Substitutions in an antibody Fv against a FeoA family protein

The starting design was an antibody Fv modelled against a FeoA family protein from Massilicoli timonensis. All structures and outcomes here are computational predictions, untested by experiment.

Target sequence: MRADELASGACAKIAKIDVPAKLHDHFFHQGIYAGAKICFLRCAPLHDPLLFEIEGIFFAIRRKDAHQILLKE

Starting design: VH: QVQLQESGPGLVAPSQSLSITCTVSGFSDTDYVINWVRQPPGKGLEWLGMIRSSGSANYNSALKSRLSISKDNSKSQVFLKMNSLHTDDTARYYCARFAVMPKNYWGQGTTVTVSS VL: DIVLTQSPASLSASVGETVTITCRASGNIELLIAWYQQKQGKSPQLLVYYAGYLADGVPSRFSGSGSGTQYSLKINSLQPDDFGSYYCQHYSFPPTFGGGTKLEIK

Numbering is sequential along each chain. Light-chain Leu32, Tyr91 and Phe93, with heavy-chain Met50 and Met101, covered the target's Ile57–Ala60 strand. Light-chain Tyr49, Tyr50 and Tyr53 lay along target Arg42–Pro45. Heavy-chain Asp31 formed a salt bridge with target Lys37, and heavy-chain Arg52 met target Glu55. Each variant was compared with the parent sequence, meaning the best design up to that point.

1. The predicted effect of light-chain p.Glu30Tyr with p.Tyr91Gly on binding was detrimental. Position 30 only grazed target Ala60 either way. In CDR-L3, Gly91 traded ring packing against target Phe58 for a backbone hydrogen bond, and the pose shifted. Losing the ring may have been costly, but neither substitution was tested alone.

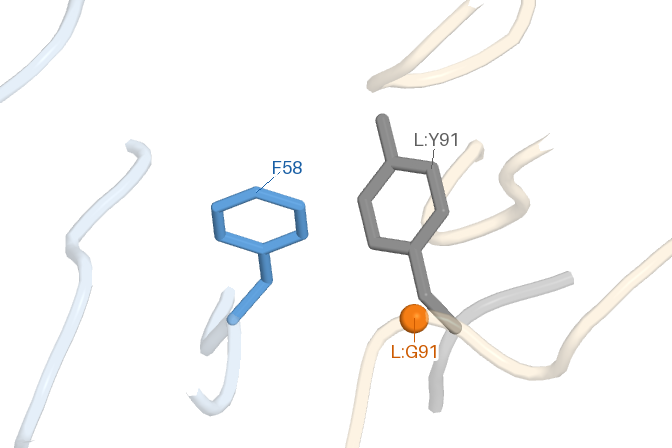
Light-chain p.Tyr91Gly beside target Phe58, with the old side chain gray, the new one orange and target residues blue. These views use one predicted model apiece and draw its polar contacts as dashes; only those that persist from model to model count as bonds in the text.

2. The computed verdict on light-chain p.Leu32Arg was reduced binding. This CDR-L1 leucine had rested against target Phe58, Phe59 and Ala60. The variant could not be placed reliably, so its contacts are unknown, but a long, charged side chain plausibly suited that nonpolar patch poorly.

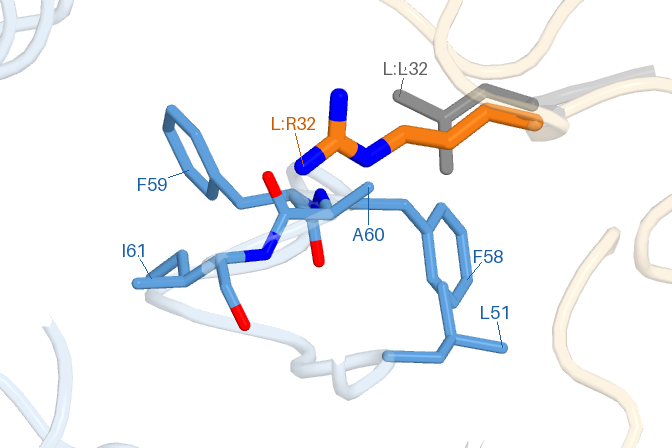
Light-chain p.Leu32Arg, laid onto the earlier design's pose, with target Leu51 and Phe58–Ile61.

3. Modelled binding under light-chain p.Tyr53Phe was essentially preserved. The CDR-L2 ring still lay against target Arg42 and Pro45 but lost its hydrogen bond to the target Cys43 backbone, while heavy-chain Val100 gained nonpolar contacts. The hydroxyl appeared dispensable. The parent sequence stayed as it was.

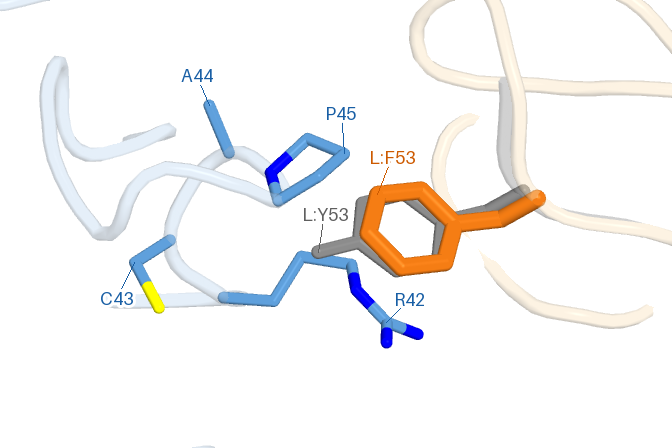
Light-chain p.Tyr53Phe with target Arg42–Pro45.

4. Light-chain p.Tyr53Arg was predicted to weaken binding. Arginine kept the hydrogen bond to target Cys43, but lost contact with target Pro45 and brought positive charge close to target Arg42. Repulsion and the missing ring probably both counted against it.

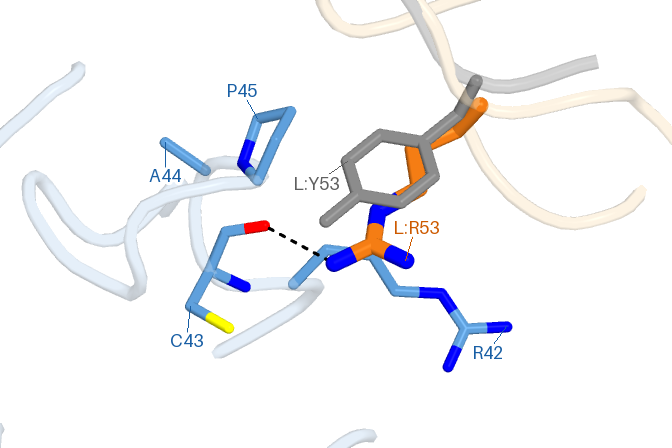
Light-chain p.Tyr53Arg with target Arg42–Pro45.

5. Compared with the parent sequence, the variant carrying heavy-chain p.Ser56Arg and light-chain p.Tyr53Phe showed a predicted gain in affinity. In CDR-H2, Ser56 had made no lasting contact, and Arg56 only brushed target His29, Gln30 and Gly31. Phe53 behaved as in variant 3, and heavy-chain Arg52 lost its hydrogen bond to the target Glu55 backbone. Since Phe53 alone was neutral, the gain presumably involved Arg56, though such faint contacts hardly explained it. Both substitutions were carried forward.

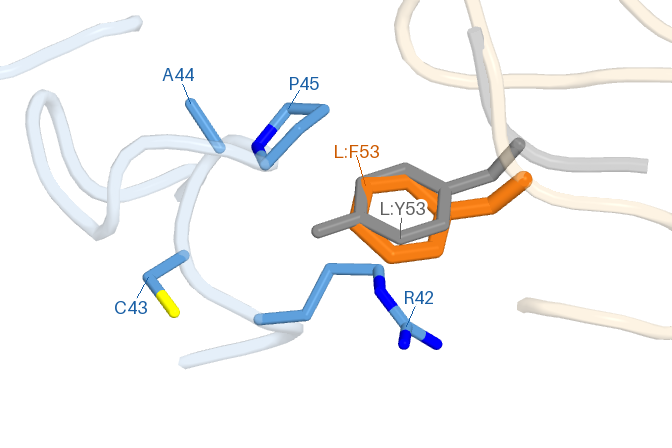
Light-chain p.Tyr53Phe with target Arg42–Pro45.

6. Judged against the parent sequence, heavy-chain p.Ser54Arg with p.Phe98Trp conferred improved predicted binding. Ser54 had skimmed target Glu55, while Arg54 found no consistent partner. In CDR-H3, either ring at position 98 was only marginally in reach of target Phe58. Heavy-chain Arg52, however, switched from packing against target Glu55 to a salt bridge with it. That may have helped, but neither substitution could be credited individually. Both were kept.

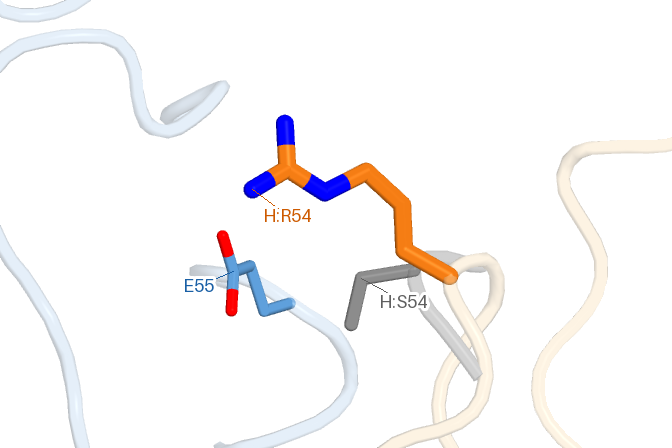
Heavy-chain p.Ser54Arg with target Glu55.

7. The effect of heavy-chain p.Arg52Leu with light-chain p.Phe93Ser on computed binding was strongly detrimental. Leu52 touched target Ile57 but gave up the salt bridge to target Glu55 and a hydrogen bond to the target Gln30 backbone. Ser93 hydrogen-bonded to target Gln30, replacing a CDR-L3 ring that had leaned on both Gln30 and Ile57. New polar contacts elsewhere apparently could not cover these combined losses.

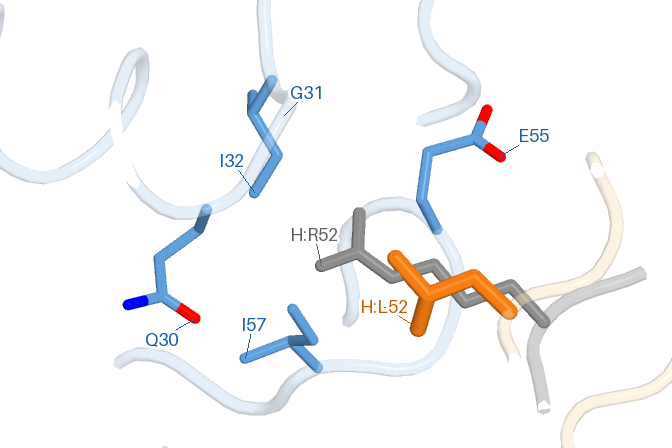
Heavy-chain p.Arg52Leu with target Gln30, Gly31, Ile32, Glu55 and Ile57.

8. The predicted verdict on light-chain p.Phe93Gly was greatly reduced binding. Glycine kept none of the ring's packing with target Gln30 and Ile57. Heavy-chain Arg52 also lost its salt bridge, and light-chain Leu32 came away from target Phe58, suggesting that Phe93 helped seat the surrounding interface.

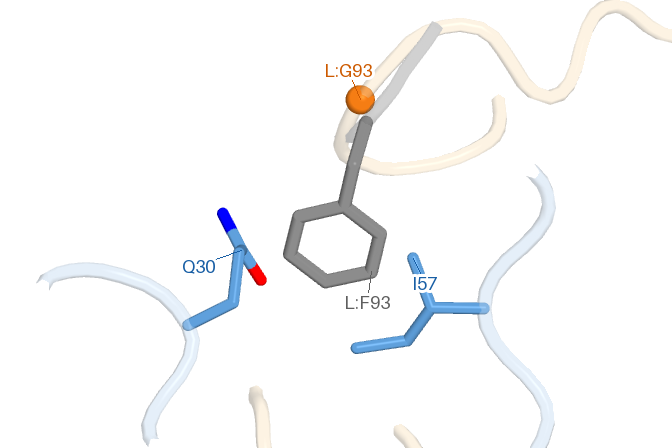
Light-chain p.Phe93Gly with target Gln30 and Ile57.

9. Predicted binding under light-chain p.Tyr50Asn with p.Phe53Tyr was impaired. The smaller Asn50 still reached target Leu51, but lost target Ala44 and the hydrogen bond to the target Pro49 backbone. Tyr53 met target Arg42 but no longer Pro45. Thinner coverage of this target loop was a likely cause, although the two substitutions were not separated.

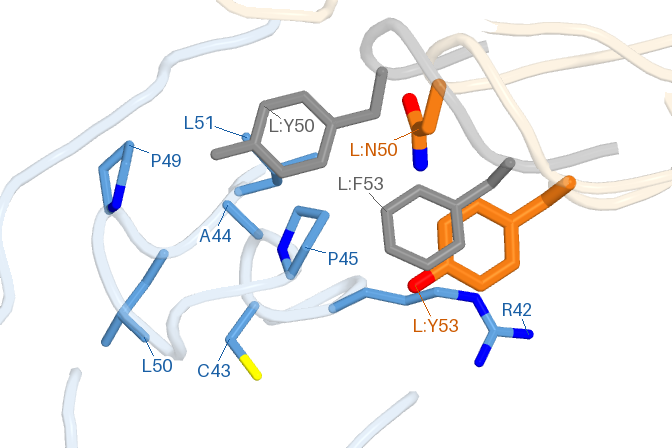
Light-chain p.Tyr50Asn and p.Phe53Tyr with target Arg42–Pro45 and Pro49–Leu51.

10. Light-chain p.Gly52Tyr strengthened modelled binding. This CDR-L2 glycine had no regular contact, whereas tyrosine settled against target Pro45, and light-chain Tyr50 picked up target Cys43. Aromatic faces pair well with proline rings, which probably explained the gain. This variant became the parent sequence.

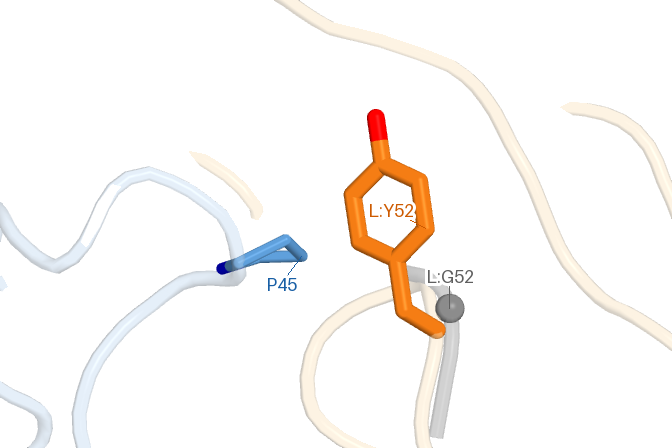
Light-chain p.Gly52Tyr with target Pro45.

11. Compared with the parent sequence, the variant carrying light-chain p.Phe53Leu showed a large predicted loss of affinity. Leucine kept contact with target Arg42 but not Pro45, and light-chain Tyr49 lost both its packing and its hydrogen bond with Arg42. Hydrophobicity alone seemed insufficient: a flat ring apparently spanned both target residues and supported its neighbor.

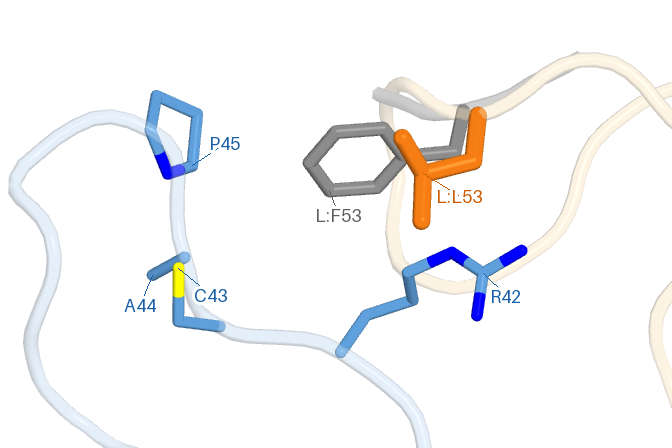
Light-chain p.Phe53Leu with target Arg42–Pro45.

12. Judged against the parent sequence, light-chain p.Tyr49Leu conferred diminished computed binding. This framework tyrosine had lain against target Arg42 and hydrogen-bonded to it. Leucine, shorter and without a hydroxyl, did neither, and heavy-chain Met101 lost target Phe58. Light-chain Tyr50 gained contact with target Arg42, apparently without compensating.

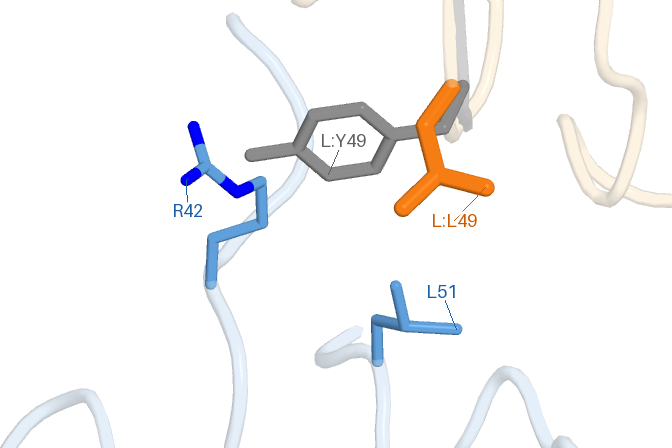
Light-chain p.Tyr49Leu with target Arg42 and Leu51.

13. The predicted effect of light-chain p.Tyr50Phe on binding was about neutral. The ring stayed against target Ala44 and Leu51, while contact with target Cys43 and the hydrogen bond to target Pro49 disappeared. Light-chain Tyr49 gained target Leu51. As at position 53, the ring seemed to matter more than its hydroxyl. Tyr50 was retained.

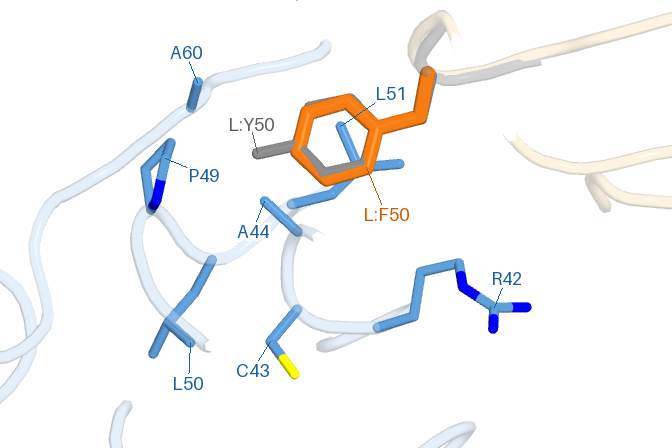
Light-chain p.Tyr50Phe with target Arg42–Ala44, Pro49–Leu51 and Ala60.

14. The modelled verdict on heavy-chain p.Arg54Trp with light-chain p.Glu30Lys was essentially unchanged binding. In the parent sequence, Arg54 had by now formed a salt bridge with target Glu55. Trp54 replaced it with packing and a hydrogen bond, perhaps an even trade. Position 30 remained at the fringe of target Ala60 despite the charge reversal. Neither substitution was kept.

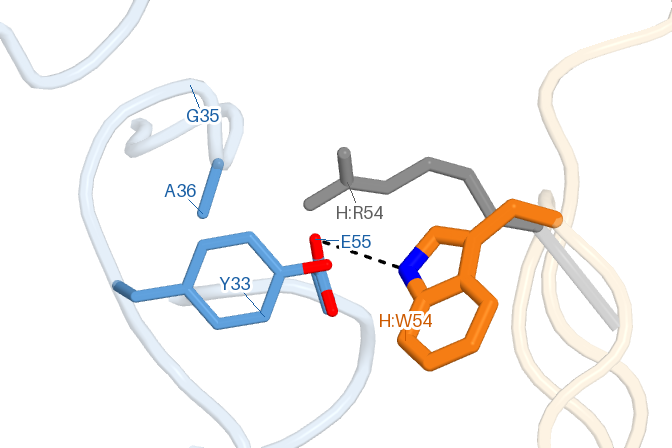
Heavy-chain p.Arg54Trp with target Tyr33, Gly35, Ala36 and Glu55.

15. Computed binding under light-chain p.Tyr91Gly with p.Phe93Gly was severely impaired. Gly91 again swapped ring packing for a backbone hydrogen bond with target Phe58, and Gly93 was left only faintly in contact with target Gln30 and Ile57. Removing Phe93 had already caused a large predicted loss in variant 8, so the share due to Gly91 was unclear.

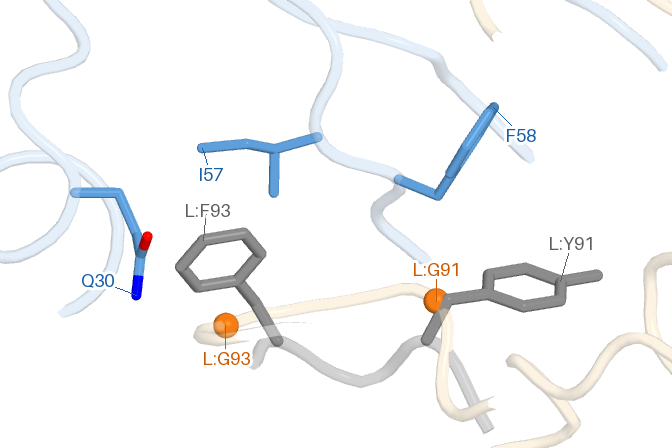
Light-chain p.Phe93Gly and p.Tyr91Gly with target Gln30, Ile57 and Phe58.

The best design overall was variant 10, carrying heavy-chain p.Ser54Arg, p.Ser56Arg and p.Phe98Trp plus light-chain p.Gly52Tyr and p.Tyr53Phe. Its predicted binding was far better than the starting design's, and its interface was modelled with confidence.

Final design: VH: QVQLQESGPGLVAPSQSLSITCTVSGFSDTDYVINWVRQPPGKGLEWLGMIRSRGRANYNSALKSRLSISKDNSKSQVFLKMNSLHTDDTARYYCARWAVMPKNYWGQGTTVTVSS VL: DIVLTQSPASLSASVGETVTITCRASGNIELLIAWYQQKQGKSPQLLVYYAYFLADGVPSRFSGSGSGTQYSLKINSLQPDDFGSYYCQHYSFPPTFGGGTKLEIK

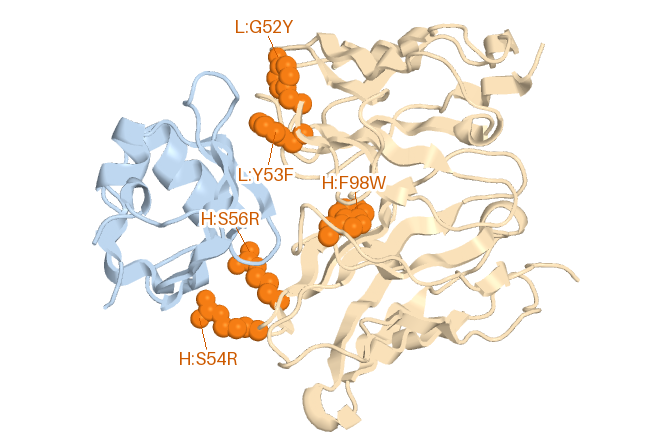
The whole final complex, with the target pale blue, the binder pale orange and side chains differing from the start as orange spheres.

For this target, the predictions favored aromatic rings around target Arg42–Pro45: tyrosine at light-chain 49 and 52, and either tyrosine or phenylalanine at light-chain 50 and 53. Along target Ile57–Ala60, they favored light-chain Leu32 and Phe93, and probably Tyr91. Near target Glu55 they favored heavy-chain Arg52 and Arg54, though neither was tested alone and tryptophan seemed tolerated at 54. Heavy-chain Arg56 and Trp98 accompanied gains without a clear structural reason. The things to avoid were arginine at light-chain 32 or 53, leucine in place of the rings at light-chain 49 or 53, and small residues in place of the CDR-L3 rings, even where they offered a new hydrogen bond.